The target is a DUF370 domain-containing protein from Veillonella, possibly one domain of a longer chain. The binder is a nanobody of 121 residues, numbered sequentially along the chain shown. Every structure and binding effect described here is a computer prediction; none has been measured in a laboratory.

Target sequence: MYLDVGFGYKLAVNEIYALLPINILSVKNLALEKRKQGKMIRATKGRKGRSLLLLKNGMVCVSAYTTDEIVNNIHELNIVNRNGGKLDDE

Starting nanobody sequence: QVQLVETGGGLVQPGGSLRLSCAASGFFIQFLTIGWARQVPGKGLEWVSYIAFPGETDYQDSVKGRFTISRDNAKSTVYLQMNSLKPEDTAVYYCATGNFYGGSISDILSWGQGTQVTVSS

Predicted structure:
């Protein structure tokens, strides 16, 4: 099950352990540390980052989607998953 | 800023039960992994349980079947129901936001202040 995080980037839902607004100080500090370690996926394509997704493998992803937009996409995935994934093509 | 406050600790006899609460503010709790760690006297900090985004749970082997972690998104609160308590469960219990996968404690954004659990006859 994969989540769209913008610009063709997709993340496995079971790899995400947190979704955070990127402008909060502790979140920004974590993101800066991950960038220094080479553990950041930038799914922003030059746009302003709005959310940070924290991954179980220790990497992080910066998305230009807001947390509300990511939430909506996760909600849609959960609906499809509960229906057995029968939504084809559309 | 994520802020976490633990409550529900206390003194209980072996075989007893307690429910710890971890109240979160500053974020939508359903999109955070919240976990419990405990500081056992004379030992280091050890992982106990987590409830991961979007809803997975896991437990240290020594508490499986006795402890249950749950989340109430409307109250922004995570609970740890601790049943069949043993003297070995005596510790200060902390909740935290972070990565607990594989029994680790890493990438912590915030810790609670801790709540004492004492299991003694």
């Amino acid at each position: 099950m994969y989540l769209d995080v913008g610009f063709g980037y997709k993340l496995a839902v079971n790899e995400i352990y947190a979704l955070l607004p990127i402008n909060i100080l502790s979140v920004k500090n974590l993101a800066l540390e991950k960038r220094k370690q080479g553990k950041m996926i930038r799914a922003t394509k030059g746009r302003k980052g709005r959310s940070l997704l924290l991954l179980k493998n220790g990497m992080v992803c910066v998305s230009a989607y807001t947390t509300d937009e990511i939430v909506n996409n996760i909600h849609e995935l959960n609906i499809v998953n509960r229906n057995g994934g029968k939504l084809d093509d559309e | 800023q994520v802020q976490l406050v633990e409550t529900g600790g206390g003194l209980v006899q072996p075989g007893g039960s307690l429910r710890l609460s971890c109240a979160a503010s500053g974020f939508f709790i359903q999109f955070l992994t919240i976990g419990w760690a405990r500081q056992v006297p004379g030992k280091g900090l050890e992982w106990v349980s987590y409830i991961a985004f979007p809803g997975e749970t896991d437990y240290q082997d020594s508490v499986k079947g006795r402890f249950t972690i749950s989340r109430d998104n409307a109250k922004s609160t995570v609970y740890l129901q601790m049943n069949s308590l043993k003297p070995e469960d005596t510790a200060v219990y902390y909740c935290a936001t972070g990565n607990f996968y594989g029994g680790s404690i890493s990438d912590i954004l915030s810790w609670g202040q801790g709540t004492q659990v004492t299991v003694s006859s």

The starting design is modelled with all three CDR loops against the target strand that runs through Y17, L19, L20 and P21, and against nearby helices. In CDR1, F27 rests on target L20 and P21, F31 pairs backbone to backbone with L19 and also touches V71, L32 covers L20, and T33 hydrogen-bonds with the backbone of Y17. In CDR2, F53 sits against I16, Y17 and I74, P54 touches V13, and E56 forms a salt bridge with target K56. In CDR3, N99 and Y101 lie near Y17 and K56, D107 forms a salt bridge with target K34, and L109 covers L20. The site is therefore mostly greasy, with a few polar anchors. Each design below is compared with the best one so far, called the baseline.

## Design 1

Three CDR3 mutations are made together: G to A at position 98, N to F at position 99 and D to S at position 107. In the baseline, G98 only grazes target Y17. N99 lies against Y17 and its side chain hydrogen-bonds to the backbone of K56, while D107 hydrogen-bonds to Y17 and forms a salt bridge with K34. The set is expected to hurt binding, and the baseline stays. The model does not place the variant reliably, so its new contacts are unknown. One likely factor is that serine has no charge to offer K34, though the three changes cannot be separated.

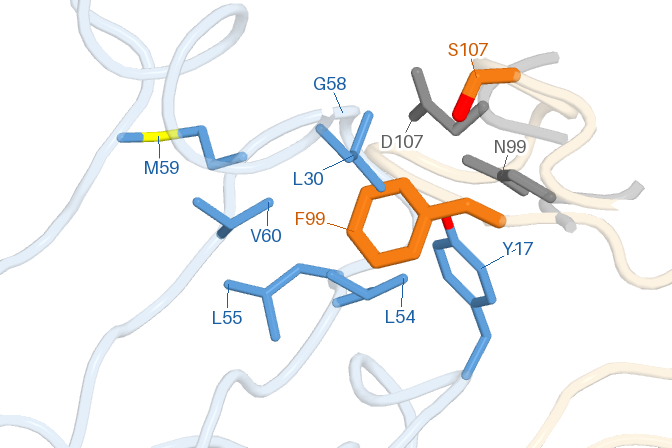
N99F and D107S laid onto the earlier design's pose, near target residues Y17, L30 and G58, with the old side chains in gray, the new ones in orange and the target's residues in blue. The close-ups each come from a single predicted structure, whose polar contacts are dashed; the text follows the consensus of the predictions, so the two can differ.

## Design 2

The mutation is L to F at position 32, in CDR1, where the leucine packs against target L20. This single change gives a poorer predicted binder, so the baseline is kept. No trustworthy placement comes with it. Phenylalanine is also hydrophobic, so the trouble is more likely its size or shape than its polarity.

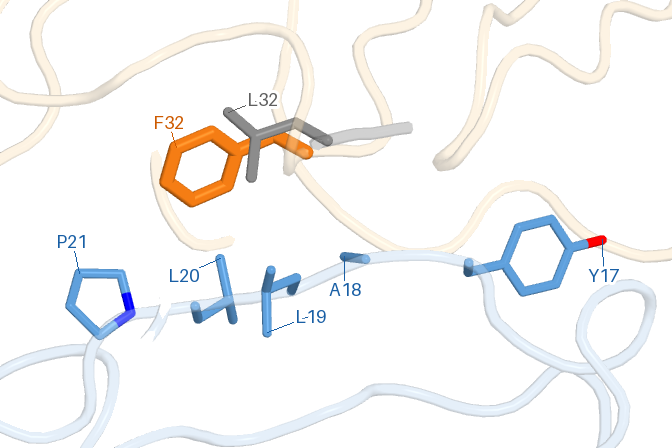
L32F beside target residues Y17, A18, L19, L20 and P21.

## Design 3

Next is T to R at position 33, also in CDR1. This threonine touches target Y17 and bonds to that residue's backbone twice, once through its own backbone and once through its side chain. The mutation is expected to hurt, and the baseline is unchanged. The arginine's contacts cannot be read with confidence. A long, charged side chain probably suits this spot less well than a small one with a hydroxyl.

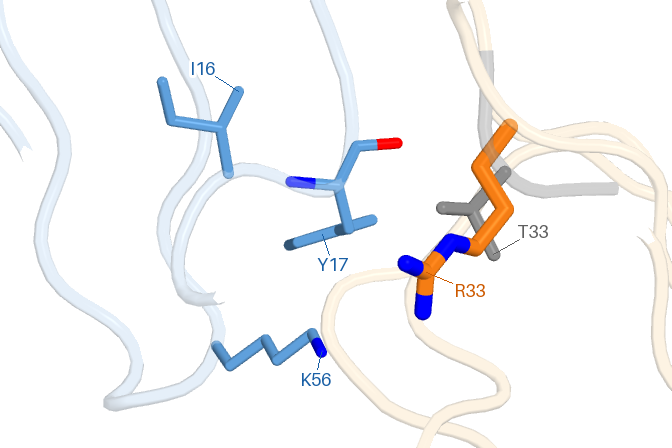
T33R beside target residues I16, Y17 and K56.

## Design 4

The mutation is F to Y at position 27, at the start of CDR1, where the phenylalanine rests on target L20 and P21. It is expected to make next to no difference, and the baseline is not replaced. The tyrosine keeps both contacts and adds a side-chain hydrogen bond to the backbone of L19, while D107 loses its hydrogen bond to Y17. The gain and the loss may roughly offset each other.

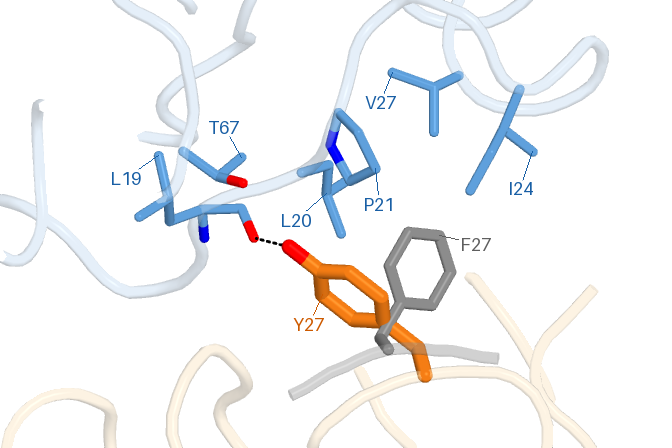
F27Y beside target residues L19, L20, P21 and I24.

## Design 5

Three mutations are combined: T to I at position 33, P to F at position 54 and E to Y at position 56. The threonine holds the backbone of target Y17, the proline touches V13, and the glutamate forms a salt bridge with target K56. Together they make a poorer predicted binder, and the baseline stands. The new side chains have no dependable positions. Isoleucine has no hydroxyl and tyrosine no negative charge, so lost polar contacts may contribute, but the shares of the three are unknown.

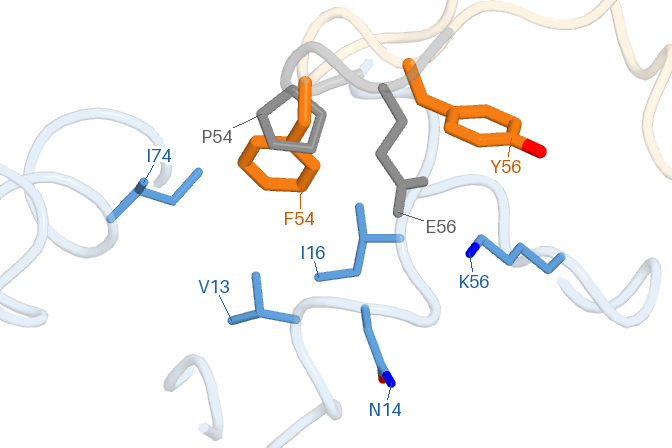
P54F and E56Y beside target residues V13, I16, K56 and I74.

## Design 6

This design joins F to Y at position 27, F to Y at position 31 and I to P at position 105. F27 rests on target L20 and P21, F31 pairs with the backbone of L19 and packs on L19 and V71, and I105, in CDR3, has no lasting contact with the target. The combination is a far better predicted binder and becomes the new baseline. Y27 now hydrogen-bonds to the backbone of L19 and packs on L19, L20 and P21. Y31 keeps its backbone pairing and its contact with V71, L109 gains S26, and D107 again loses its bond to Y17. Since F27Y alone changed little, the gain probably depends on F31Y, I105P or the combination; the contacts do not settle which.

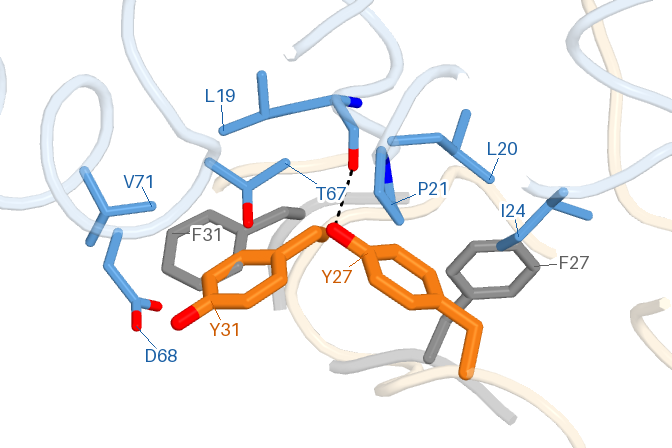
F27Y and F31Y beside target residues L19, L20, P21 and V71.

## Design 7

The mutation is P to D at position 54, in CDR2. In the current baseline this proline no longer has a lasting contact with the target. The change is expected to help, plainly though not dramatically, and the aspartate is carried forward in the new baseline. It makes no lasting contact either, so the interface does not explain the gain.

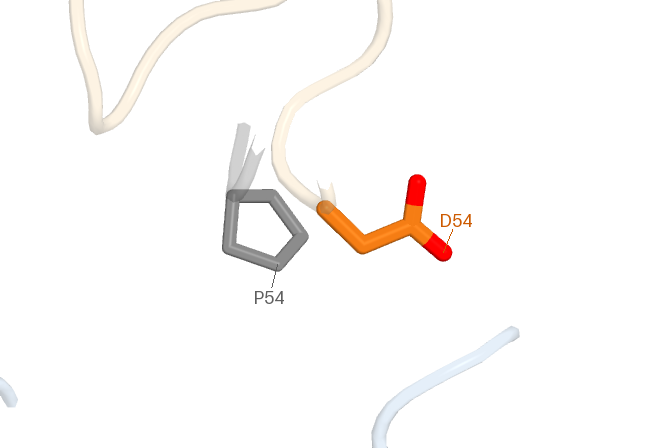
P54D, with no target residue close enough to be drawn.

## Design 8

D to E at position 107 keeps the negative charge and lengthens the side chain. The aspartate packs on target L30 and forms a salt bridge with K34. The mutation is expected to hurt badly, and the baseline remains. The glutamate still reaches K34 and adds a hydrogen bond to Y17, yet its neighbors shift: L32 and L109 both lose L20, and Y101 loses Y17, while Y31 gains I74 and L109 gains L54. The extra length may disturb the surrounding packing even though the charge pair survives.

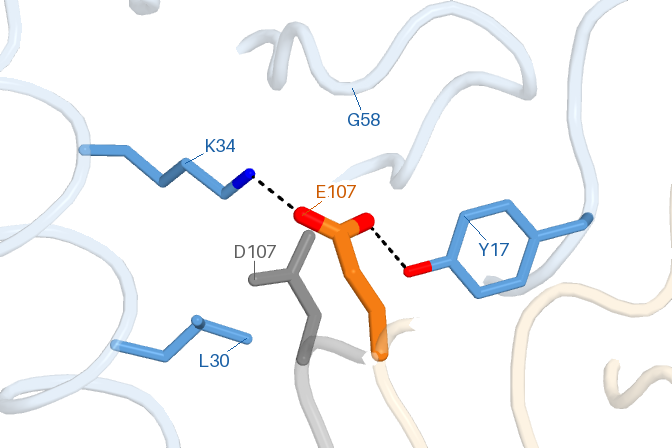
D107E beside target residues Y17, L30, K34 and G58.

## Design 9

The mutations are T to V at position 33, F to K at position 53 and L to M at position 109. T33 bonds to the backbone of target Y17, F53 covers I16, Y17, A18, L19 and I74, and L109 packs on L20, S26, V27 and L30. The trio is a much poorer predicted binder, and the baseline is retained. Its pose is too uncertain to interpret. Placing a charged lysine on a largely hydrophobic patch is a plausible problem, but the other two changes may matter as much.

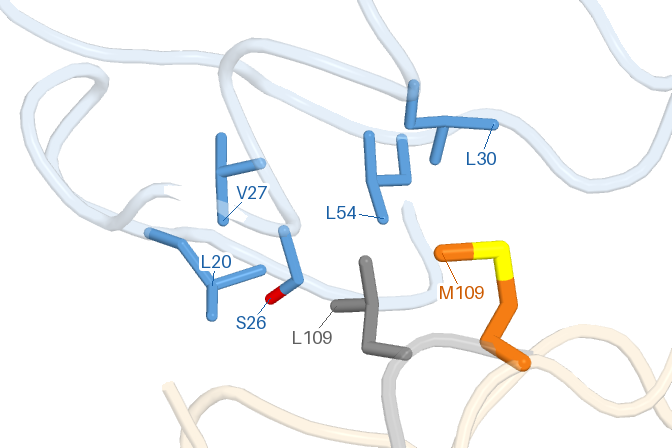
L109M laid onto the earlier design's pose, near target residues L20, S26, V27 and L30.

## Design 10

Here Y goes to F at position 27, Y to L at position 31 and D to G at position 107. Y27 bonds to the backbone of target L19 and packs on L19, L20 and P21; Y31 pairs with the backbone of L19 and touches V71; D107 packs on L30 and holds K34. The set is expected to hurt severely, leaving the baseline in place. No firm contacts can be given for the replacements. Glycine cannot supply the charge that pairs with K34, which may be part of the cause.

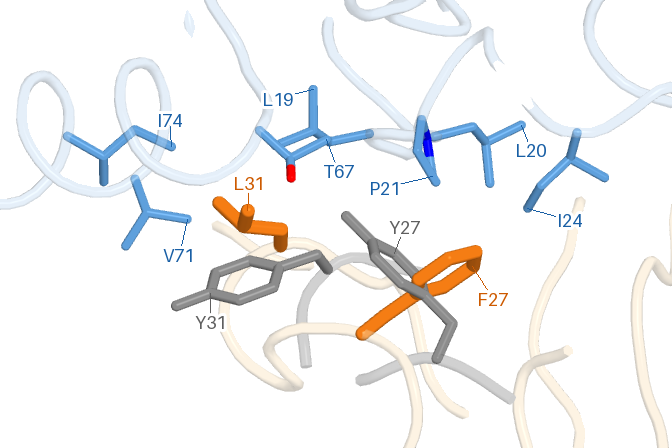
Y27F and Y31L beside target residues L19, L20, P21 and V71.

## Design 11

The mutation is L to Y at position 32, where the leucine packs on target L20. Alone, it gives a far poorer predicted binder, and the baseline is kept. The tyrosine's position is not reliable. As with phenylalanine here, a bulky aromatic ring probably fits poorly.

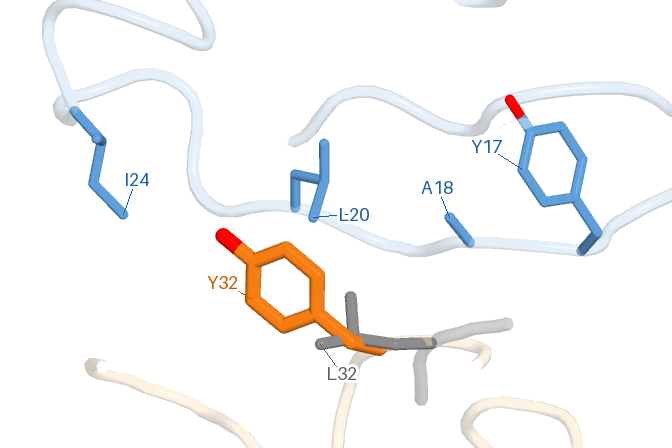
L32Y beside target residues Y17, A18, L20 and I24.

## Design 12

Y to T at position 101 shortens a CDR3 side chain that packs on target Y17 and K56. It is expected to hurt greatly, and the baseline holds. The threonine still touches K56 but not Y17. Elsewhere, L32 loses L20, D107 loses L30 and L109 loses S26, while Y31 gains L19. The smaller side chain probably leaves too little surface to support this side of the interface.

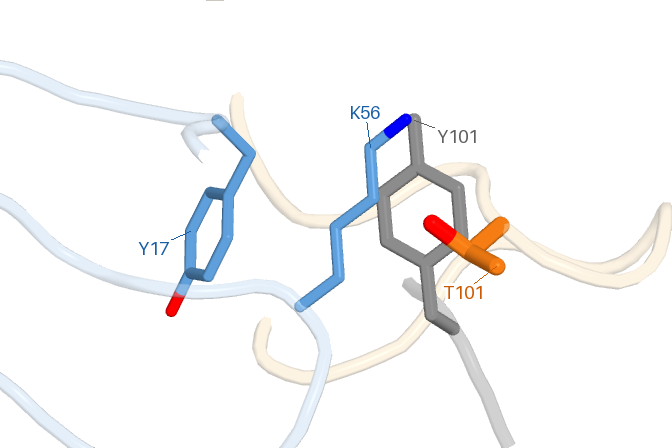
Y101T beside target residues Y17 and K56.

## Design 13

Three mutations come together: Y to N at position 31, F to W at position 53 and D to I at position 107. Y31 pairs with the backbone of target L19 and packs on V71, F53 covers I16, Y17, A18, L19 and I74, and D107 packs on L30 and holds K34. The result is a much poorer predicted binder, so the baseline does not move. The model cannot settle the new contacts. Isoleucine cannot form the salt bridge with K34, a likely but unisolated contributor.

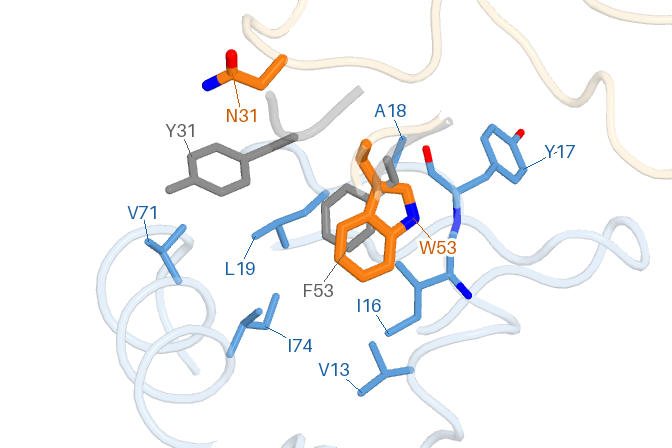
Y31N and F53W laid onto the earlier design's pose, near target residues I16, Y17, L19, V71 and I74.

## Design 14

This design carries T to I at position 33, F to I at position 53 and Y to Q at position 101. The threonine bonds to the backbone of target Y17, the phenylalanine spans I16 through L19 and I74, and the tyrosine packs on Y17 and K56. Binding is expected to suffer heavily, and the baseline is unchanged. The replacements lack a credible placement. Two aromatic rings are lost at once, which may weaken the packing.

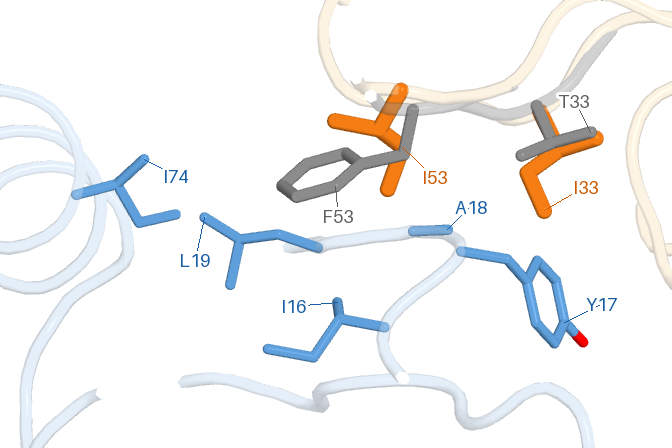
T33I and F53I laid onto the earlier design's pose, near target residues I16, Y17, A18, L19 and I74.

## Design 15

The mutations are Y to R at position 31, F to S at position 53 and L to I at position 109. Y31 pairs with the backbone of target L19 and touches V71, F53 covers the I16 to L19 stretch and I74, and L109 packs on L20, S26, V27 and L30. Together they make a far poorer predicted binder; the baseline stays. Their contacts remain unresolved. Small, polar serine probably cannot replace the broad hydrophobic cover of F53.

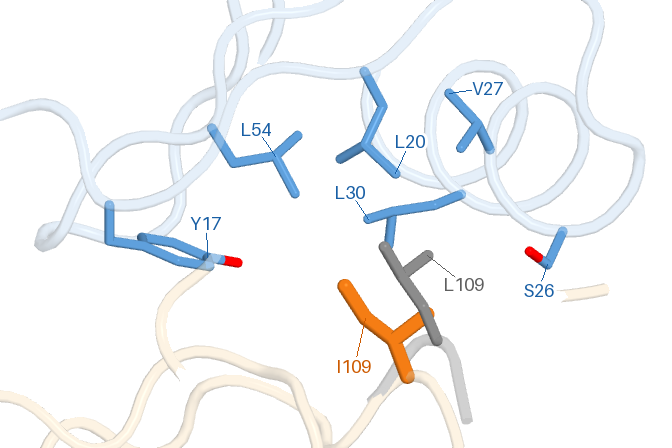
L109I laid onto the earlier design's pose, near target residues L20, S26, V27 and L30.

## Design 16

Y to L at position 31 is joined by T to I at position 57 and N to A at position 99. Y31 pairs with the backbone of target L19 and packs on V71, T57 has no lasting contact, and N99 touches Y17 and bonds to the backbone of K56. The group is expected to hurt strongly, and the baseline is not displaced. No new contact can be trusted. Alanine cannot make N99's side-chain hydrogen bond, which may account for some of the loss.

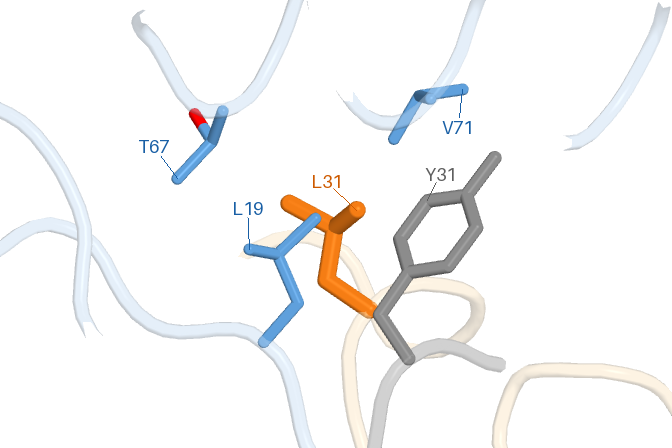
Y31L beside target residues L19, T67 and V71.

## Design 17

The mutations are Y to T at position 31, N to Q at position 99 and Y to W at position 101. Y31 pairs with the backbone of target L19 and packs on V71, N99 touches Y17 and bonds to the backbone of K56, and Y101 packs on Y17 and K56. This is a far poorer predicted binder, and the baseline is kept. The pose is again unreliable. Glutamine and tryptophan preserve some of the original chemistry but are larger, so size may be involved.

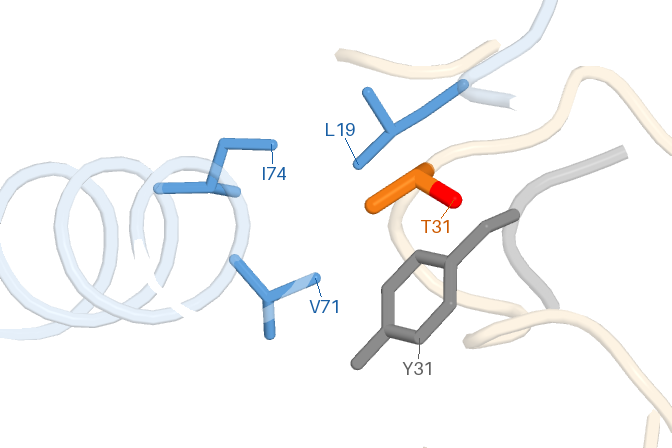
Y31T beside target residues L19, V71 and I74.

## The final design

The best design is the baseline set by Design 7. It differs from the start by Y27, Y31, D54 and P105, and is a far better predicted binder, with moderate confidence in its modelled interface.

Final nanobody sequence: QVQLVETGGGLVQPGGSLRLSCAASGYFIQYLTIGWARQVPGKGLEWVSYIAFDGETDYQDSVKGRFTISRDNAKSTVYLQMNSLKPEDTAVYYCATGNFYGGSPSDILSWGQGTQVTVSS

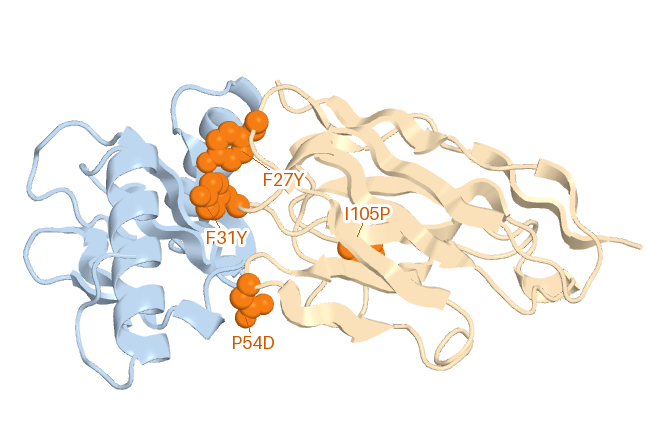
The whole final complex, with the target in pale blue, the binder in pale orange and the side chains that differ from the start as orange spheres.

## What this target wants

The predictions favor a binder that follows the target's Y17 to P21 strand with CDR1 and covers the neighboring hydrophobic surface with CDR2 and CDR3.

The clearest lessons come from single mutations. Position 32 favors leucine over phenylalanine or tyrosine. Position 33 favors threonine over arginine; valine and isoleucine also appear only in losing sets, in keeping with a useful hydroxyl. Position 101 favors tyrosine over threonine, and position 107 favors aspartate over even the similarly charged glutamate. Position 54 favors aspartate over proline, for reasons the contacts do not show.

Other lessons are less certain because the mutations came in groups. Tyrosine at 27 is neutral by itself, and tyrosine at 31 arrives with the large gain but is never tested alone. Phenylalanine at 53, asparagine at 99 and leucine at 109 are best left alone, since every set that changes them is expected to hurt. The predictions advise against oversized side chains at 32, loss of the acid facing target K34, and several simultaneous changes to residues already in contact.